# Side-chain swaps in a minibinder for an *Oenococcus oeni* aminoacyltransferase

The starting design is a 64-residue minibinder that lays a strand and a helix against an aminoacyltransferase from *Oenococcus oeni*.

Target sequence: NKDVELVNLNEDEYNRFEQKNPKGSFYQSVLQKKYYEDSHQDSYLLGVKEKNEVLLTALMRKIKSHTGDVYEIVGGPLVDFENNNQIIAFFLKELHKYLKKKHAYYLRIVPNEKTQRVEN

Starting design: MSENEFEVIIYKVSDYFEVFIFPDSGIPVEVPDGIPEENILKAILTPEELAEKISEFVRKLEKQ

The predicted pose of the binder on its target:
Amino acid sequence: NKDVELVNLNEDEYNRFEQKNPKGSFYQSVLQKKYYEDSHQDSYLLGVKEKNEVLLTALMRKIKSHTGDVYEIVGGPLVDFENNNQIIAFFLKELHKYLKKKHAYYLRIVPNEKTQRVEN
Amino acid sequence: MSENEFEVIIYKVSDYFEVFIFPDSGIPVEVPDGIPEENILKAILTPEELAEKISEFVRKLEKQ
Repeated sequence: NKDVELVNLNEDEYNRFEQKNPKGSFYQSVLQKKYYEDSHQDSYLLGVKEKNEVLLTALMRKIKSHTGDVYEIVGGPLVDFENNNQIIAFFLKELHKYLKKKHAYYLRIVPNEKTQRVEN
Repeated sequence: MSENEFEVIIYKVSDYFEVFIFPDSGIPVEVPDGIPEENILKAILTPEELAEKISEFVRKLEKQ
């Protein structure tokens, strides 16, 4: 009976949220996802929707390691930290379940990274 | 440890913080040299507790 879900977003959905949040890190941009794709690294455009409204996004990449796959979210999640503790908690809980099924080594989050966008 | 709890390490630095979440037990991640022990939090937290901790740190750092 929950109206809240963790989903994969397409680039258009992700970009619409990112454009509403212009103070976001370059490391959460669709351009950064393109870099991961060009480098043959798996990455995921994640979103939390409540009643079909996106309230949180996260670009997460996977890094293979000897101990197990490592997952990273740098400069994210993108979310209003003043008002969305329940949405953030939901995100963390559902992502943890997923990563546990994947036997991930760890998830690293750097929530307040603020690197300016740079054309390369 | 219950299914609704996370093993967490948080490193706090003046300009940012890093959160490590371990889906299975065990914490083989080495602490980087030069981080004082008082800036390292190791805890078992619920998702709600972790979300509040993250939110508190983000709000605090954005107001500096």

In the binder's second strand, Val19 and Ile21 form backbone hydrogen bonds with target Ile109 and Leu107. The binder's helix follows the target helix bearing Asn85, Ala89 and Leu92. All structures and outcomes here are computational predictions, and none comes from an assay.

Each step modifies the current lead, initially the starting design, and only improvements are carried forward. Swaps always name binder residues.

## 1. p.Pro28Asp

Q: Does p.Pro28Asp make the binder–target association less stable?

A: No, predicted stability is about the same. The loop proline only grazes target Tyr105, and aspartate finds no lasting partner. Binder Ser55 also loses its hydrogen bond to target Asn85, at no evident cost.

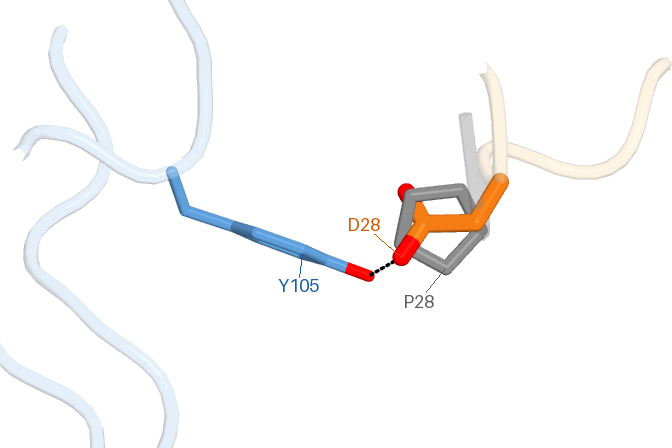
p.Pro28Asp beside target Tyr105, with the old side chain gray, the new one orange and the target blue. In every panel, a dashed line is a polar contact in that particular model; the text goes by what most predictions agree on, which may be fewer bonds.

## 2. p.Phe6Asn and p.Phe22Asn

Q: Do p.Phe6Asn and p.Phe22Asn cost us anything in binding?

A: Yes, predicted binding drops. On the binder's first strand, Phe6 rests against target Leu92, Lys93 and His96, whereas asparagine keeps only His96, adding a hydrogen bond. Binder position 22 largely lets go of target Tyr106. Lost aromatic packing probably hurts, though neither swap is isolated.

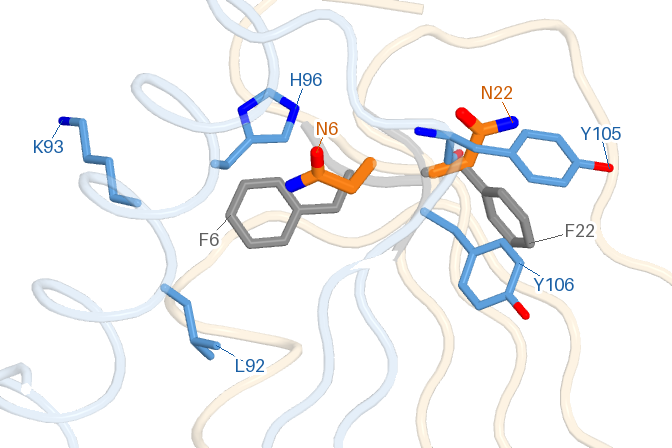
p.Phe6Asn and p.Phe22Asn with target Leu92, Lys93, His96, Tyr105 and Tyr106.

## 3. p.Leu61Phe

Q: Could p.Leu61Phe cost the binder some of its grip?

A: No, the modelled grip stays as before. Near the end of the binder's helix, leucine brushes target Asn112 and phenylalanine leans on it more fully. A polar partner may offer the ring little reward.

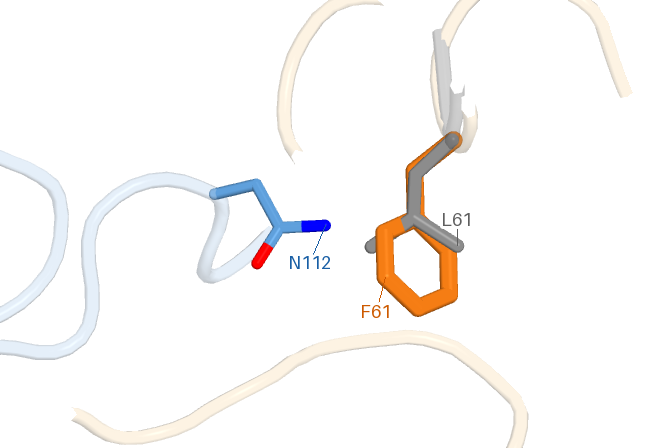
p.Leu61Phe beside target Asn112.

## 4. p.Glu52Asp

Q: Does p.Glu52Asp strengthen binding?

A: No, computed binding stays about the same. Both acids hydrogen-bond from the binder's helix to target Asn85, so the shorter reach seems sufficient.

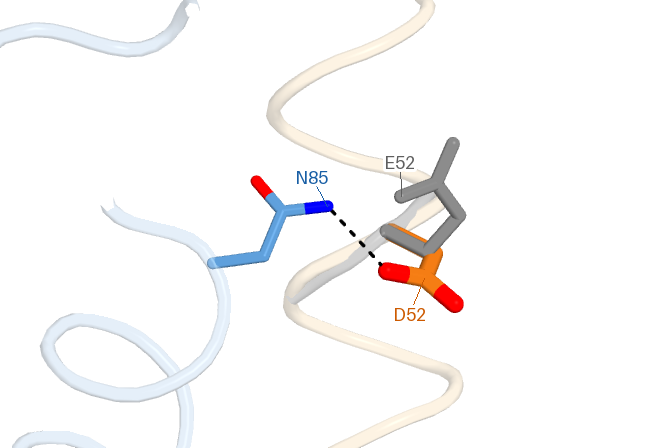
p.Glu52Asp beside target Asn85.

## 5. p.Phe6Asp and p.Ile21Arg

Q: Do p.Phe6Asp and p.Ile21Arg make the association less stable?

A: Yes, it is predicted to be far less stable. The binder shifts: position 21 loses its packing and backbone pairing with target Leu107, and position 6 leaves the target helix for Asn112. Binder Asp15 and Phe17 lose their hold on that asparagine. Two charges are probably unwelcome on a largely hydrophobic patch.

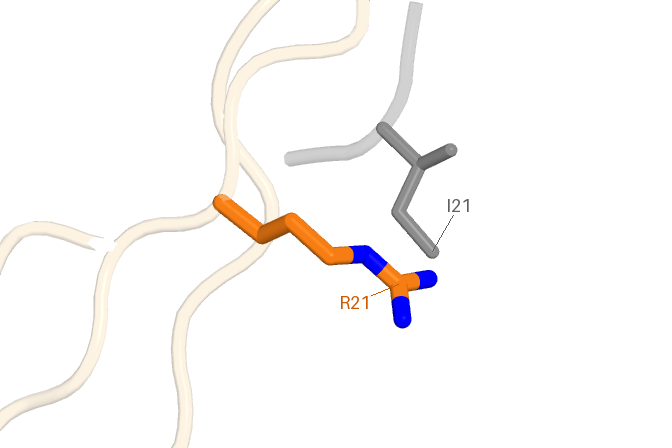
p.Ile21Arg, with the old binder laid onto the new pose and no target residue close enough to draw.

## 6. p.Phe22Val and p.Glu48Trp

Q: Do p.Phe22Val and p.Glu48Trp cost any binding?

A: No cost; predicted binding holds. Valine gives up most contact with target Tyr106, while tryptophan settles against target Asn85 and Gln86, where glutamate only skimmed Ala89. Other contacts along the binder's strand come and go, so gains may offset losses.

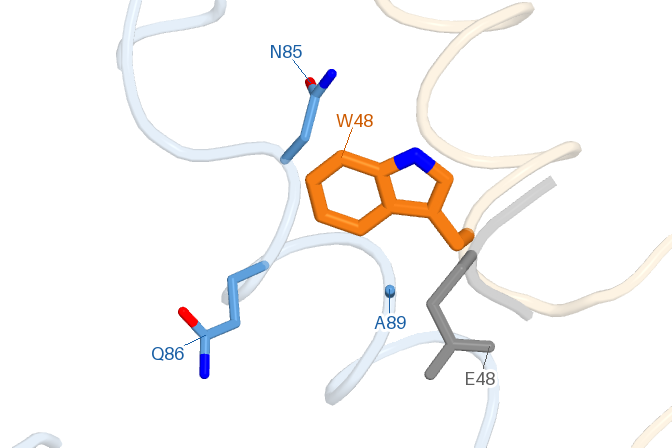
p.Glu48Trp with target Asn85, Gln86 and Ala89.

## 7. p.Tyr16Arg and p.Leu61Ser

Q: Could p.Tyr16Arg and p.Leu61Ser loosen the grip?

A: No, the expected grip is much as before. Both old residues make only glancing contact. Arginine forms a salt bridge with target Glu113 but sits near the like charge of target Arg108. Serine hydrogen-bonds to target Asn112, which binder Phe17 releases. These effects may cancel.

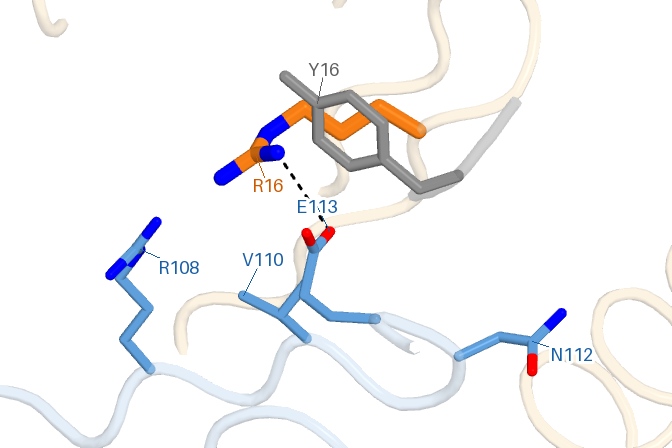
p.Tyr16Arg with target Arg108, Val110, Asn112 and Glu113.

## 8. p.Leu50Ala

Q: Does p.Leu50Ala strengthen binding?

A: Yes, it strengthens predicted binding, and this design becomes the current lead. The helix leucine presses on target Leu92, which alanine hardly reaches. Binder Val19 gains packing against target Ile109, but other contacts with target Leu92 and Phe81 disappear. A smaller side chain may let the binder settle differently; the contacts alone do not explain the gain.

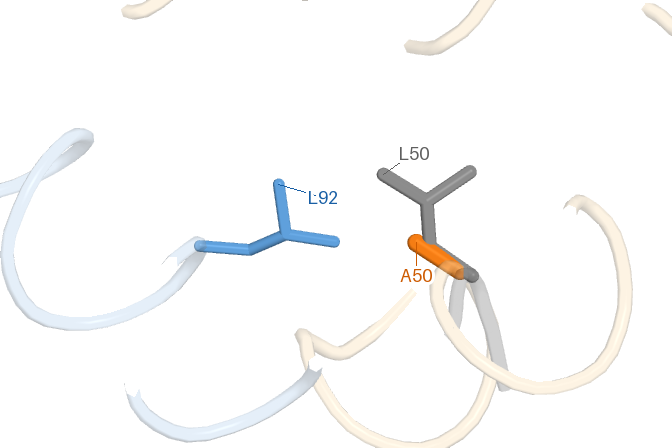
p.Leu50Ala beside target Leu92.

## 9. p.Glu5Asp and p.Glu18Phe

Q: Do p.Glu5Asp and p.Glu18Phe make the association less stable?

A: Yes, computed stability falls. Either acid at binder loop position 5 merely grazes target His96. At strand position 18, phenylalanine keeps the packing against target Val110 but cannot form glutamate's salt bridge with target Arg108, which is the likelier source of the loss.

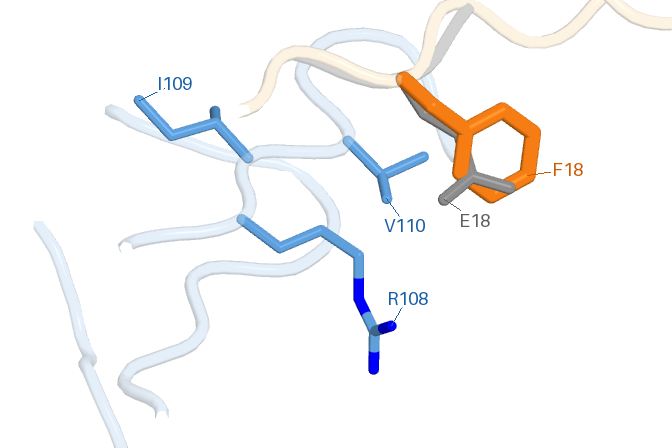
p.Glu18Phe with target Arg108, Ile109 and Val110.

## 10. p.Ile21Val

Q: Does p.Ile21Val cost us anything in binding?

A: Yes, some predicted binding is lost. Valine retains both the backbone pairing and the packing with target Leu107, so the contacts show no clear cause. Isoleucine's extra carbon may fill this hydrophobic site better.

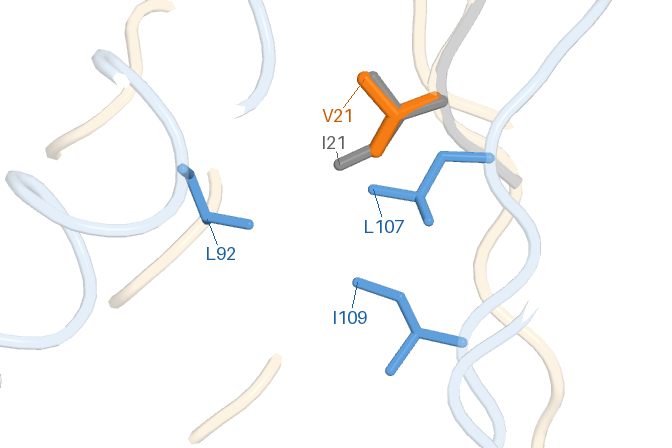
p.Ile21Val with target Leu92, Leu107 and Ile109.

## 11. p.Phe22Met and p.Ala51Gly

Q: Could p.Phe22Met and p.Ala51Gly cost the binder some grip?

A: No, the modelled grip holds. Methionine, also hydrophobic, takes over the contact with target Tyr106. Glycine loses alanine's close fit against target Ile88 and Ala89, while binder Ile54 gains packing with target Phe81, perhaps compensating.

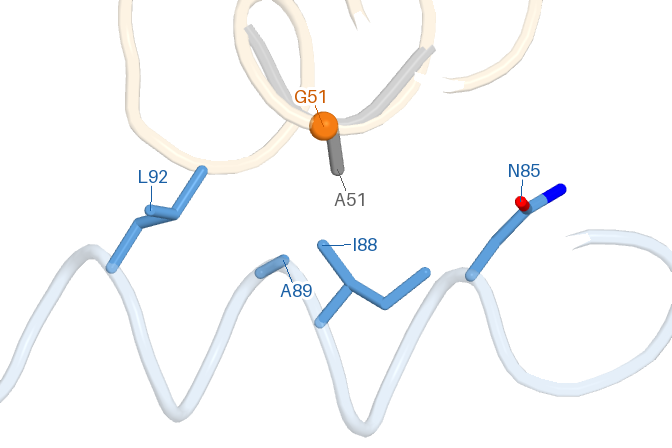
p.Ala51Gly with target Asn85, Ile88, Ala89 and Leu92.

## 12. p.Ile21Asp and p.Ala51Leu

Q: Do p.Ile21Asp and p.Ala51Leu strengthen binding?

A: No, predicted binding gets far weaker. The binder cannot be placed reliably, so its new contacts are unknown. Aspartate would put a charge against target Leu107, and leucine might crowd target Ile88 and Ala89. Either or both could be responsible.

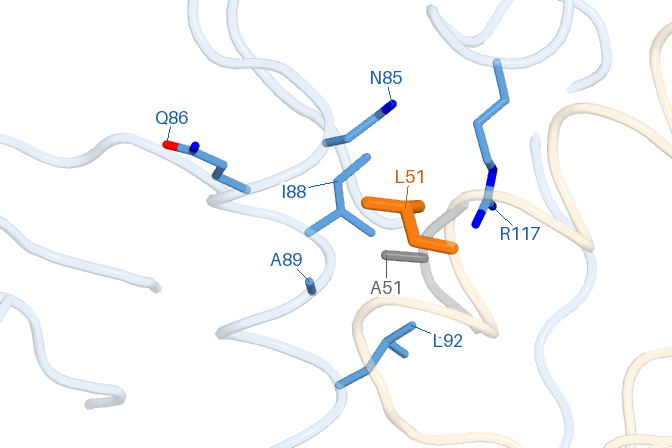
p.Ala51Leu with target residues including Asn85, Ile88, Ala89 and Leu92.

## 13. p.Pro47Arg and p.Arg59Glu

Q: Do p.Pro47Arg and p.Arg59Glu destabilize the association?

A: Yes, expected stability falls sharply, and no trustworthy arrangement emerges. In the current lead's helix, Pro47 nestles against target Ala89 and Lys93, while Arg59 brushes target Glu82. The swaps could bring like charges together at both sites, and arginine may be too bulky for proline's place.

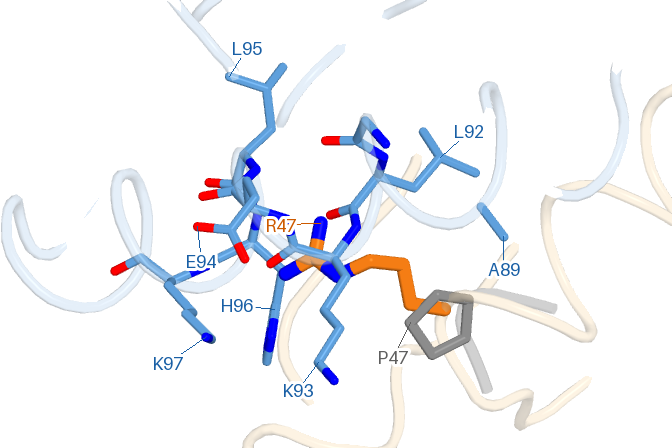
p.Pro47Arg laid onto the earlier design's pose, with target residues including Ala89, Leu92, Lys93 and His96.

## 14. p.Glu62Gly

Q: Does p.Glu62Gly cost any binding?

A: No cost; computed binding holds. This glutamate, late in the binder's helix, forms a salt bridge with target Lys23 but also lies near target Glu82. Glycine just grazes target Arg117, plausibly shedding an attraction and a repulsion together.

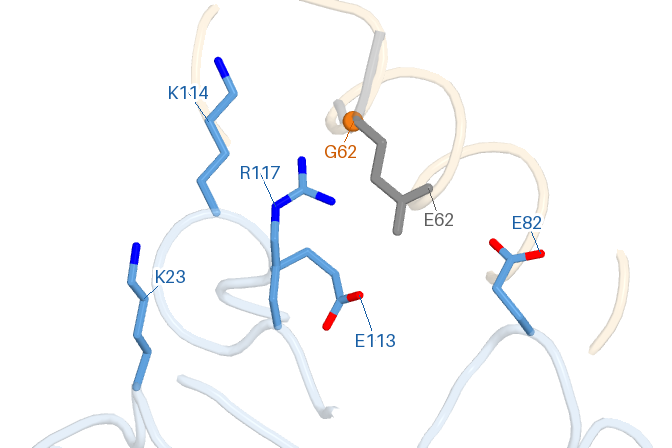
p.Glu62Gly with target Lys23, Glu82, Glu113, Lys114 and Arg117.

## 15. p.Pro28Thr and p.Ser55Ala

Q: Could p.Pro28Thr and p.Ser55Ala cost the binder some of its grip?

A: No, the predicted grip tightens, and both swaps join the current lead. Threonine drops proline's faint contact with target Tyr105. Alanine trades serine's hydrogen bond to target Asn85 for a light touch on target Phe81. Binder Ile21, Pro23 and Ala51 gain packing against target Leu92, Tyr105 and Asn85, respectively. The fit may be snugger overall, but neither swap can be credited alone.

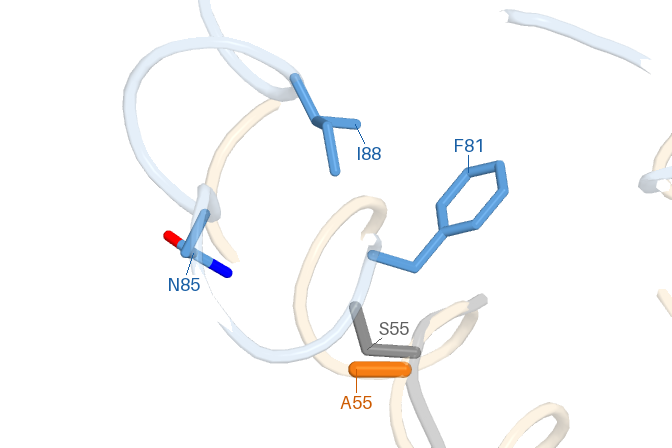
p.Ser55Ala with target Phe81, Asn85 and Ile88.

## 16. p.Phe6Gln and p.Glu18Gln

Q: Do p.Phe6Gln and p.Glu18Gln strengthen binding?

A: No, modelled binding gets weaker. Binder position 6 keeps target His96 but loses Leu92, and position 18's salt bridge with target Arg108 becomes a hydrogen bond. The packing gained in step 15 also vanishes. Losing the ring, the charge or both may account for the result.

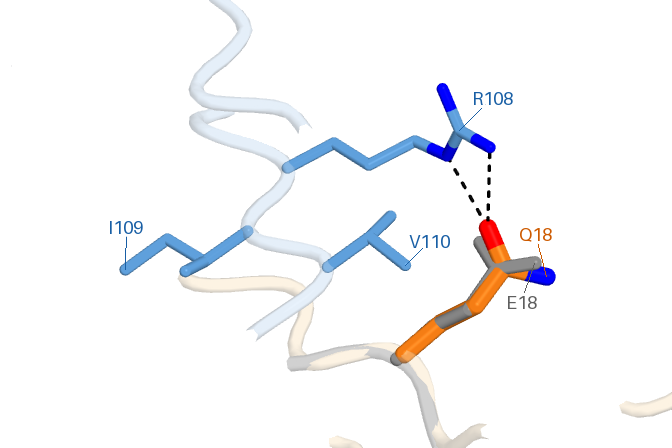
p.Glu18Gln with target Arg108, Ile109 and Val110.

## What this target wants from a binder

The best design carries p.Leu50Ala, p.Pro28Thr and p.Ser55Ala. It is predicted to bind far better than the start, with a confidently modelled interface.

Final design: MSENEFEVIIYKVSDYFEVFIFPDSGITVEVPDGIPEENILKAILTPEEAAEKIAEFVRKLEKQ

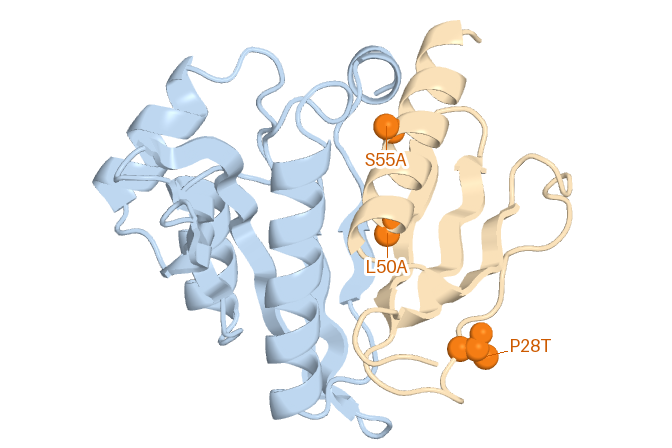
The final complex, with the target pale blue, the binder pale orange and side chains that differ from the start as orange spheres.

The predictions favor a binder strand paired with target Leu107 and Ile109, with isoleucine at position 21, where even valine falls short. They also appear to favor an aromatic Phe6 against target Leu92 and His96 and an acidic Glu18 facing target Arg108, though both inferences rest on paired swaps.

Along the binder's helix, the predictions favor compact side chains: alanine at 50 and, less certainly, proline at 47, alanine or glycine at 51 and alanine at 55. Binder positions 16, 48, 52, 61 and 62 tolerate the swaps tried, and 22 accepts other hydrophobic residues, all without a predicted gain.

The changes to avoid are those found in designs predicted to bind worse: polar residues at binder position 6, loss of the acid at 18, shortening or charge at 21, bulk at 51, and arginine at 47 together with glutamate at 59.